A histidine in a loop, flanked by a proline and an arginine, was the landmark of this site on the YlxR family protein from Glycomyces. The starting design, a 76-residue minibinder, laid a four-stranded sheet across that loop, the neighbouring strands and a helix. All structures and binding outcomes here came from computational prediction, not from measurement.

Target sequence: MGSQRDAAVVRTCVGCRRRASASELLRVVVQRIEGSQNLLVPDPHRRLSGRGAHVHHDSNCLDQAVRKRAFTRALRIEGTVDVAAVRTLVESESAERPTPAHEKQVWTE

Starting binder: QFYRIQKVGNRYIAIELSFMKNEREAKRKAKEKVKKYRKKGFKIEKIIIQPPPYSSKRRPGGSYYYLILASKKLNQ

This is the structural model for those sequences.
């Protein structure tokens, strides 16, 4: 009975600062570790609670976010931010992606 | 597949991410790995089982993934 909204929500990529549909961006949340150590956890379906940040599924945007310390600002945290799990997911997606223009499968919701 | 154990402050932090065929396999493998981490003295901090993002099924053997975050305190 309830209506299901498409992912029409717009977010800003913290790497390149461009706006995009939330469905095109990777949400990440933080897991605080002892002291000032923080781990980024990928949340591609936005199921995890807590404050999130958004970044393109793109190593360049991830690199920009790391260089600019954008995750610490967006998530309002202090200390180091370990992005290894997020980078692994993003790079795994890129390495296995065929040419983008030839094959396009879109999940309809 | 990604797996790393690293000393962070006063703890070992283990992160494991692996791709599975479907949700059932991801749950089964994650349960298996959780038992192994606990047997080694790790506390399970977070378990995530999610499908891939809104991309195509271009990965026939990896539609779902699990991520396990676990920690174990260092003894002094």
């Amino acid at each position: 009975m309830g209506s299901q909204r498409d992912a029409a929500v717009v977010r800003t990529c913290v790497g390149c600062r461009r706006r995009a549909s939330a469905s095109e961006l990777l949400r990440v949340v933080v897991q605080r570790i002892e002291g000032s150590q923080n781990l980024l956890v990928p949340d591609p379906h936005r199921r995890l609670s807590g404050r999130g940040a958004h970044v393109h599924h793109d190593s360049n945007c991830l690199d920009q976010a790391v260089r600019k310390r954008a995750f610490t600002r967006a998530l309002r945290i202090e200390g180091t931010v370990d992005v290894a799990a997020v980078r692994t997911l993003v790079e795994s997606e890129s390495a296995e992606r065929p040419t983008p223009a030839h094959e396009k499968q879109v999940w309809t919701e | 597949q990604f797996y790393r154990i690293q000393k962070v402050g006063n703890r070992y932090i283990a992160i494991e991410l692996s791709f599975m065929k479907n949700e059932r396999e991801a749950k089964r493998k994650a349960k298996e790995k959780v038992k192994k981490y606990r047997k080694k003295g790790f506390k399970i901090e977070k378990i995530i089982i999610q499908p891939p993002p809104y991309s195509s099924k271009r990965r026939p053997g990896g539609s779902y993934y699990y991520l396990i975050l676990a920690s174990k305190k260092l003894n002094q």

The first mutant had threonine in place of the binder's Ser71, and it ended up a weaker predicted binder than the starting design. Ser71, on the fourth strand, had made no steady contact with the target, and the mutant could not be placed with confidence. The contacts did not explain the loss.

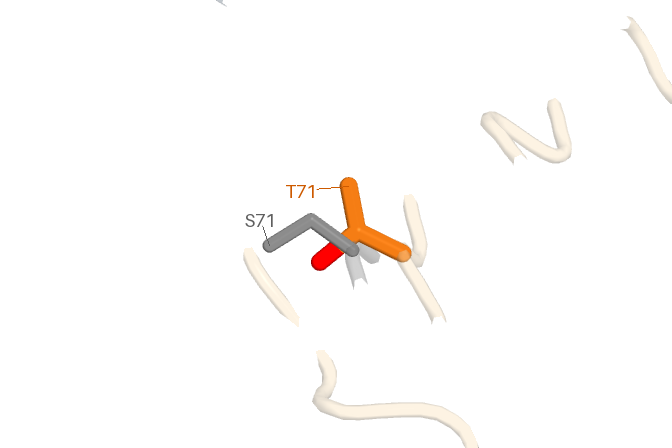
Threonine in place of Ser71, with no target residue close enough to draw; close-ups show the old side chain in gray, the new one in orange and target residues in blue. These views use one predicted model apiece and draw its polar contacts as dashes; the discussion ignores those that don't recur across predictions.

Grafting lysine in place of Arg11 onto the starting design loosened its predicted grip. From the second strand, the arginine had rested against the target's Ile33 and formed a salt bridge with Glu34. The lysine version had no reliable pose. Since the charge was kept, arginine's longer reach or broad guanidinium group probably mattered.

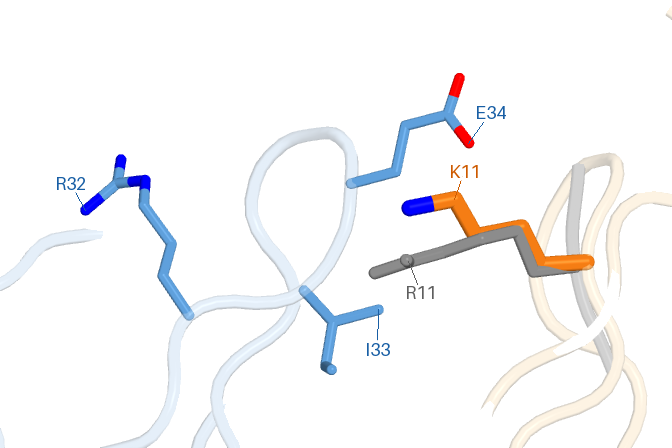
Lysine in place of Arg11, beside the target's Arg32, Ile33 and Glu34.

Binding-wise, the mutant with asparagine in place of Gln50 was predicted to be impaired. This third-strand glutamine had hydrogen-bonded to the target's Asp43 and the backbone of His45, the landmark histidine, while lying against Pro44, His45 and Arg47. No dependable pose emerged for the mutant. Asparagine offers the same amide on a chain one carbon shorter, perhaps too short to reach those partners.

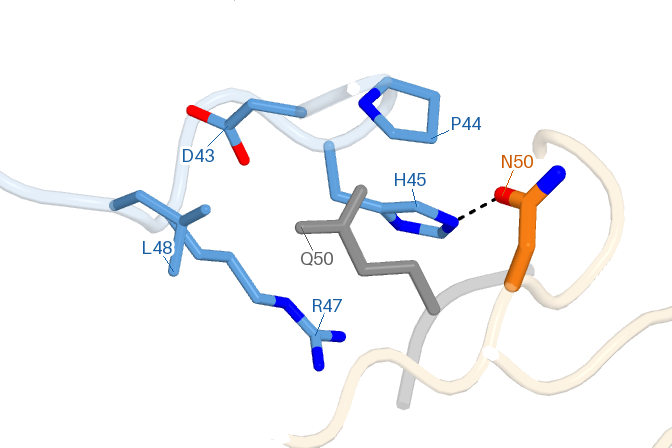
Asparagine in place of Gln50, with target residues Asp43, Pro44, His45, Arg47 and Leu48.

Alanine in place of Ser56 left predicted binding about the same. The binder shifted on the target, but neither side chain made lasting contact from this loop position, so the serine hydroxyl seemed dispensable. The starting design remained the running best.

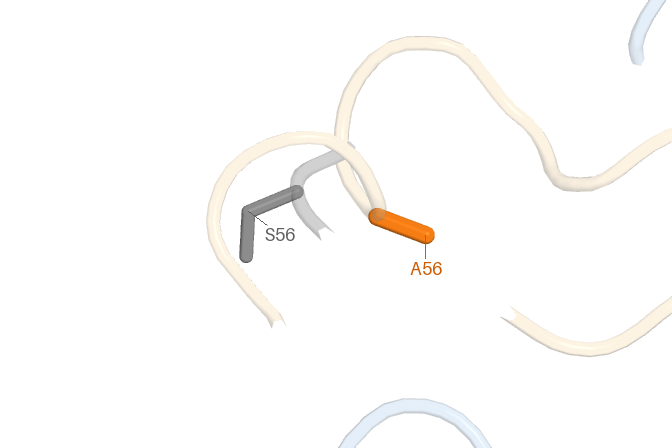
Alanine in place of Ser56, with no target residue near enough to show.

With arginine swapped in for that same Ser56, the design ended up a stronger predicted binder and became the running best. The arginine found no steady partner either. Elsewhere, the binder's Arg11 gained packing against the target's Glu34. Any benefit was presumably indirect, through the loop's shape or the overall charge, but the contacts did not settle it.

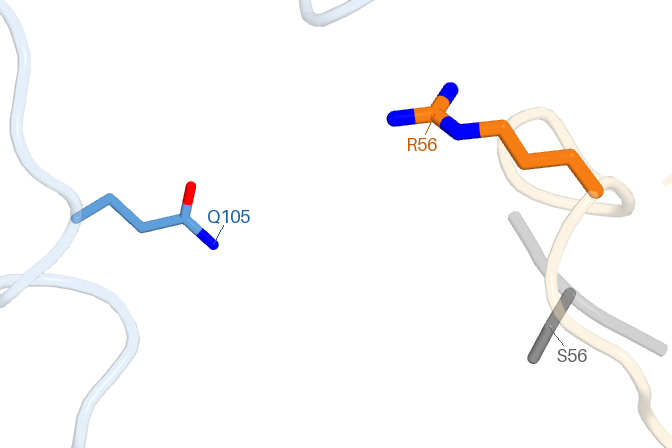
Arginine in place of Ser56, near the target's Gln105.

Grafting threonine in place of Ser71 onto this new running best loosened its modelled grip. Here the serine had just grazed the target's Ile33, and threonine again left the placement uncertain. Two losses on different backgrounds suggested that the extra methyl group was unwelcome, although no particular clash was established.

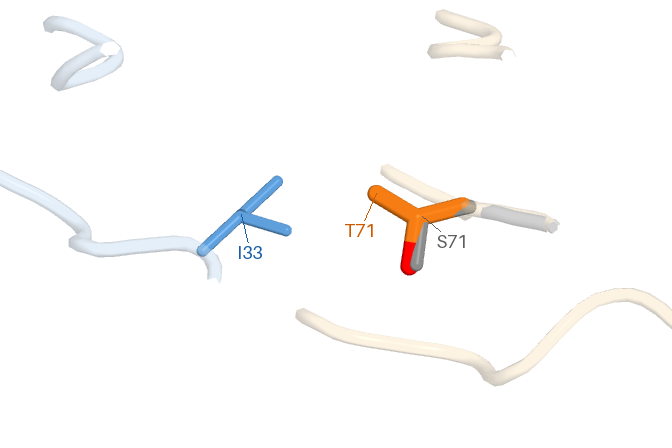
Threonine in place of Ser71, next to the target's Ile33.

The mutant with threonine in place of Arg59 had impaired predicted binding. The arginine had reached from a binder loop to lie against Glu96 on the target's helix, and without it no convincing pose was found. A short, neutral threonine would likely lose both the reach and the attraction to that acidic side chain.

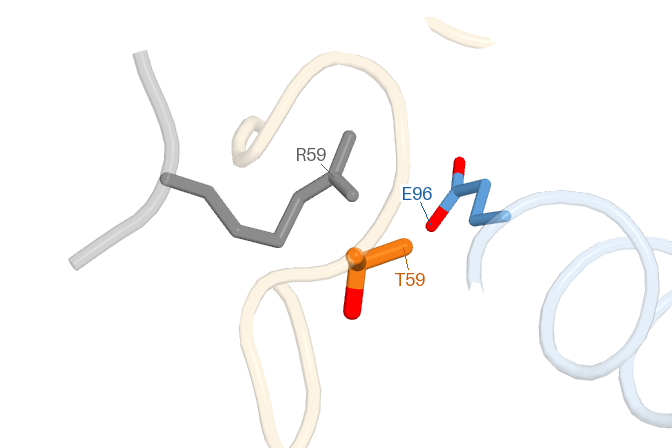
Threonine in place of Arg59, with the target's Glu96.

Arginine in place of Gln50 greatly weakened predicted binding. The glutamine had still been hydrogen-bonding to the target's Asp43 and His45 backbone, whereas the mutant could not be docked reliably. Arginine might look a good partner for an aspartate, but it is bulkier and would bring positive charge close to the target's Arg47. With both shorter and longer replacements losing, the spot appeared to suit glutamine's length and neutral amide.

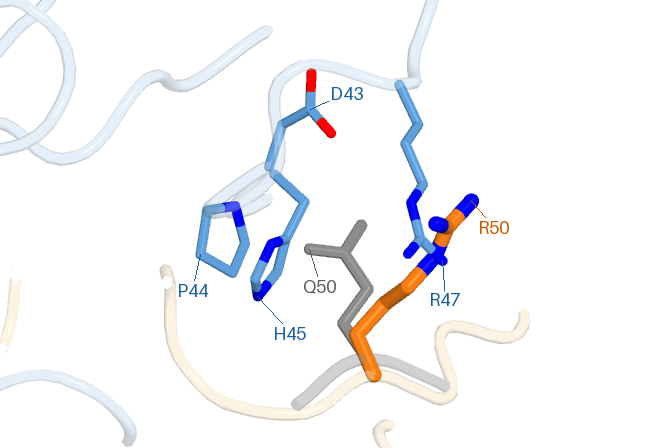
Arginine in place of Gln50, against the target's Asp43, Pro44, His45 and Arg47.

Swapping in arginine for the binder's Lys33 gave a stronger predicted binder, and the change was carried forward alongside Arg56. This position lay in the binder's helix, where neither residue had steady contact with the target. A backbone hydrogen bond did appear between the binder's Ile49 and the target's Arg47, though how the change might have encouraged it was unclear.

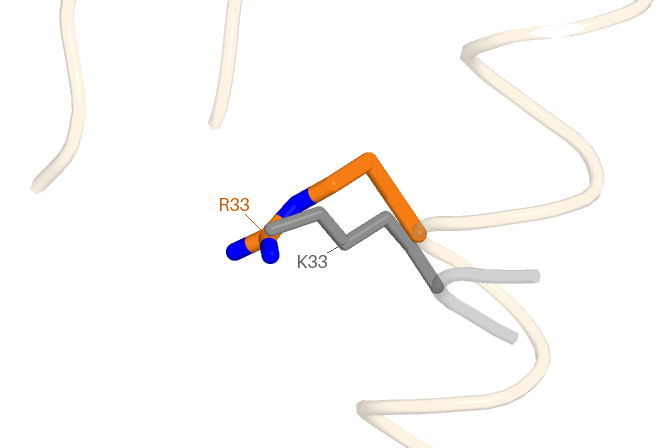
Arginine in place of the binder's Lys33, with no target residue within drawing range.

Grafting serine in place of Pro51 onto the running best loosened its computed grip. The proline, in the loop after the third strand, had packed against the target's His45 and hydrogen-bonded to it through the backbone. Serine kept that bond but lost the packing. The pose also shifted, costing the binder's Val8 its contact with the target's Gln37, and Asn10 its packing and backbone bond with Gly35. Proline's ring may have both supplied a surface for the histidine and held the loop in shape.

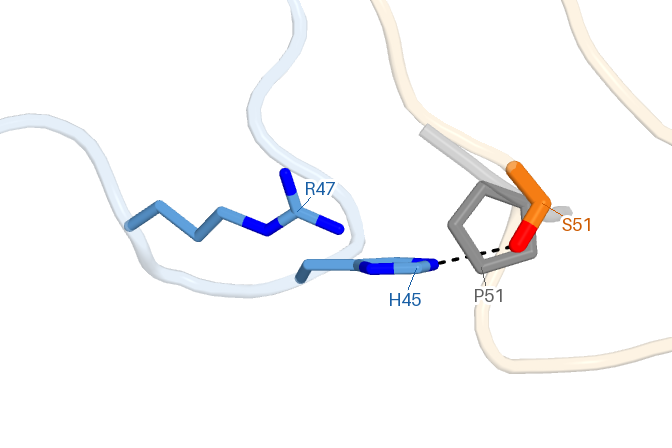
Serine in place of Pro51, beside the target's His45 and Arg47.

In the prediction, the mutant with alanine in place of Tyr65 was severely impaired. From the fourth strand, the tyrosine had lain against the target's Pro44 and Leu89, spanning the histidine loop and the helix. The alanine version had no trustworthy pose. A lone methyl group probably left that nonpolar patch uncovered.

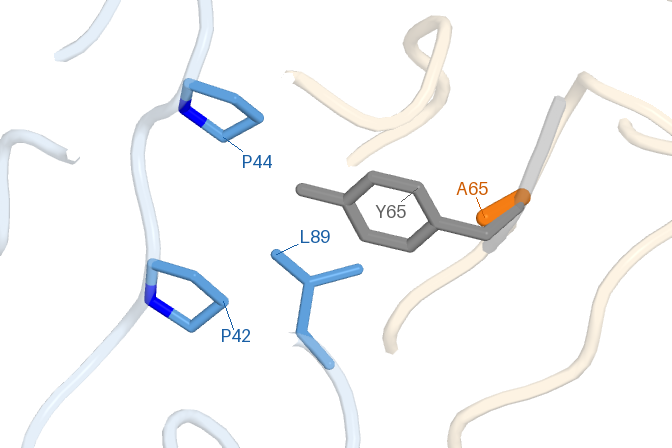
Alanine in place of Tyr65, facing the target's Pro42, Pro44 and Leu89.

Glutamate in place of Arg4 sharply weakened predicted binding. The first-strand arginine had formed a salt bridge with the target's Asp82, and after the charge reversal the complex could not be modelled confidently. The likely cause was that two carboxylates now faced each other, turning attraction into repulsion.

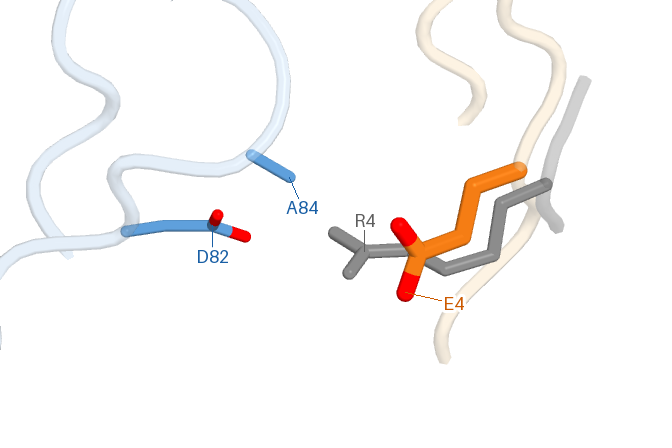
Glutamate in place of Arg4, near the target's Asp82 and Ala84.

With lysine swapped in for Phe2, the design ended up a weaker predicted binder. The phenylalanine, early in the first strand, had rested on Thr88 of the target's helix. Lysine instead met Trp107 in the target's tail, as did the binder's Arg4 and Ile15. The binder's Ser55 gained a hydrogen bond to the backbone of the target's Ser23, while Ile49 lost its bond to Arg47. The new contacts apparently did not make up for losing an aromatic ring on the helix.

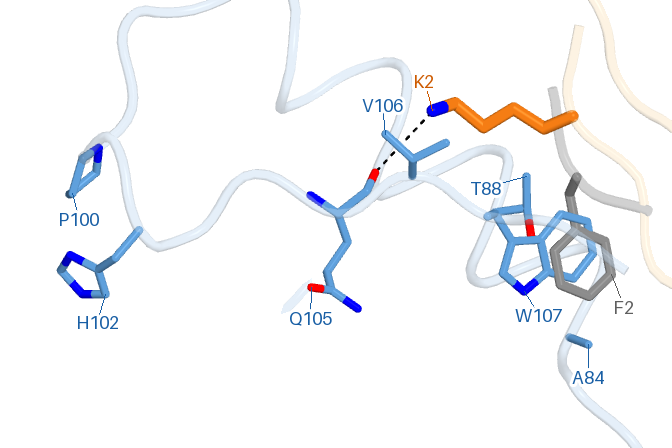
Lysine in place of Phe2, among target residues including Ala84, Thr88 and Trp107.

Grafting tryptophan in place of Phe19 onto the running best left its predicted grip essentially unchanged, and the change was not kept. On the second strand, phenylalanine had touched the target's Leu89 and Ser92, while tryptophan touched Thr88 and Ser92. The binder's Phe2 picked up the target's Ala84 and Ile13 picked up Leu39, but the bond from Ile49 to Arg47 disappeared. This stretch of helix seemed to accept either ring, with gains and losses roughly balancing.

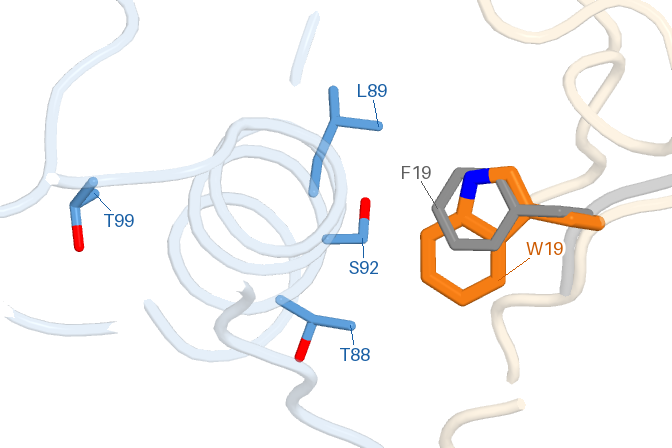
Tryptophan in place of Phe19, with the target's Thr88, Leu89, Ser92 and Thr99.

Binding-wise, the mutant with leucine in place of Pro51 was predicted to be heavily impaired. Where proline had nestled against the target's His45, leucine yielded no credible pose. Being nonpolar was evidently not enough. Taken with the serine result, this pointed to proline's compact ring and restricted backbone as the useful features.

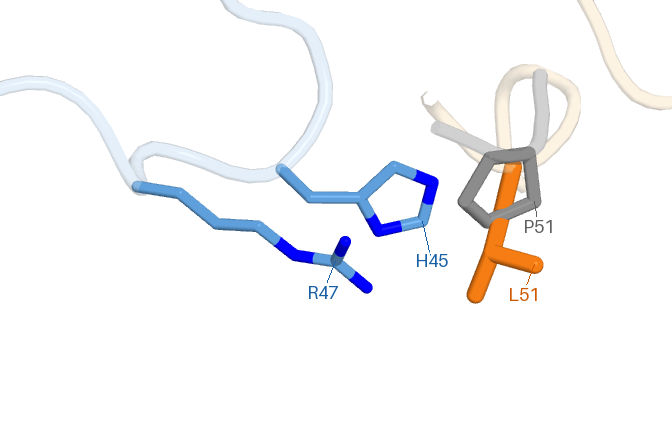
Leucine in place of Pro51, next to the target's His45 and Arg47.

Phenylalanine in place of Tyr65 greatly strengthened predicted binding and gave a new running best. The ring still sat against the target's Pro44 and Leu89. Along the target's helix, the binder's Phe2 gained contact with Ala84 and Leu17 with Ala85, although the bond from Ile49 to Arg47 was lost. Read alongside the alanine mutant, this suggested that the patch wanted the ring without the hydroxyl, which is costly to bury unless it finds a hydrogen-bond partner.

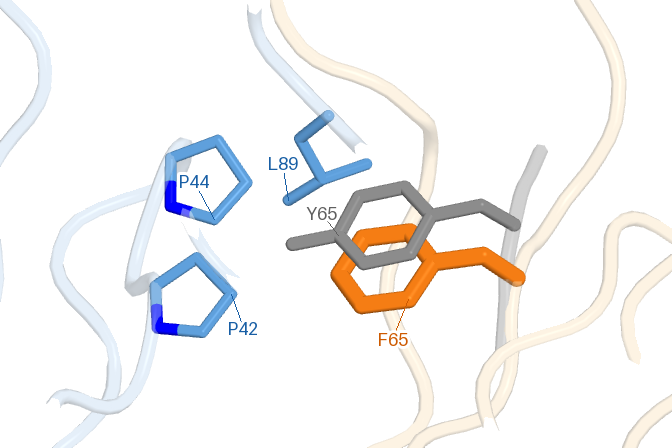
Phenylalanine in place of Tyr65, against the target's Pro42, Pro44 and Leu89.

Swapping in glutamine for Ile15 produced a stronger predicted binder, and this change was kept too. The second-strand isoleucine had only brushed the target's Leu39, Asp82 and Ala85. Glutamine packed against Leu39 and hydrogen-bonded to Asp82, and the binder's Phe2 added contact with Ala85. Its chemistry seemed to match this mixed surface, with methylene groups for the leucine and an amide for the aspartate.

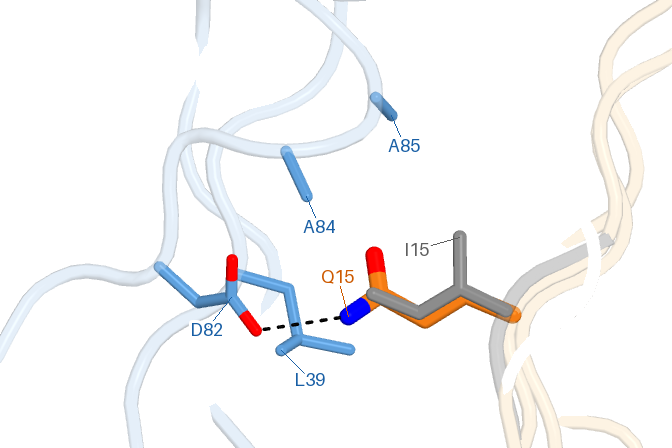
Glutamine in place of Ile15, with the target's Leu39, Asp82, Ala84 and Ala85.

That mutant was the best design overall, carrying Gln15, Arg33, Arg56 and Phe65. Its interface was modelled with confidence, and it was predicted to bind far better than the starting design.

Final binder: QFYRIQKVGNRYIAQELSFMKNEREAKRKAKERVKKYRKKGFKIEKIIIQPPPYSRKRRPGGSYFYLILASKKLNQ

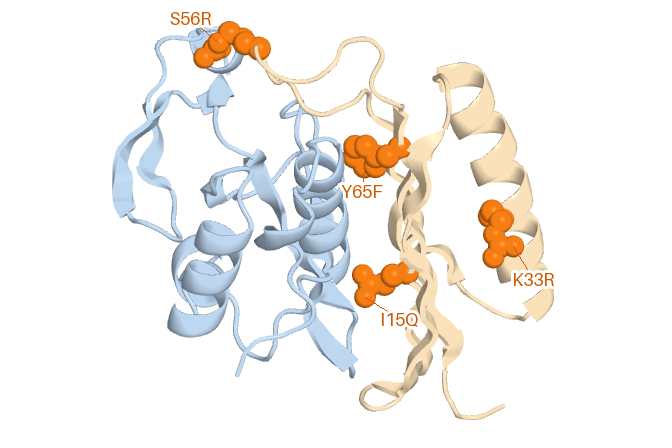
The final complex, with the target in pale blue, the binder in pale orange and the side chains that differ from the start as orange spheres.

For this target, the predictions favored a close fit to the His45 loop, with glutamine at binder position 50 for its hydrogen bonds and proline at 51 against the histidine. They favored aromatic rings along the target's helix: phenylalanine at 65 over Pro44 and Leu89, phenylalanine at 2 over Ala84, Ala85 and Thr88, and either phenylalanine or tryptophan at 19. The target's acidic residues were best met by arginine at 4 and glutamine at 15 for Asp82, arginine at 11 near Glu34, and arginine at 59 for Glu96. Arginines at 33 and 56 also helped, without steady contacts of their own. Binder positions 13, 48, 67 and 69 supplied nonpolar packing on the target's strands, though none was varied.

The predictions argued against a negative charge facing Asp82, a shorter or bulkier residue at 50, serine or leucine at 51, lysine at 2, threonine at 59, and either removing the ring or keeping the hydroxyl at 65. Even mild-looking changes, such as lysine at 11 and threonine at 71, were computed to weaken binding.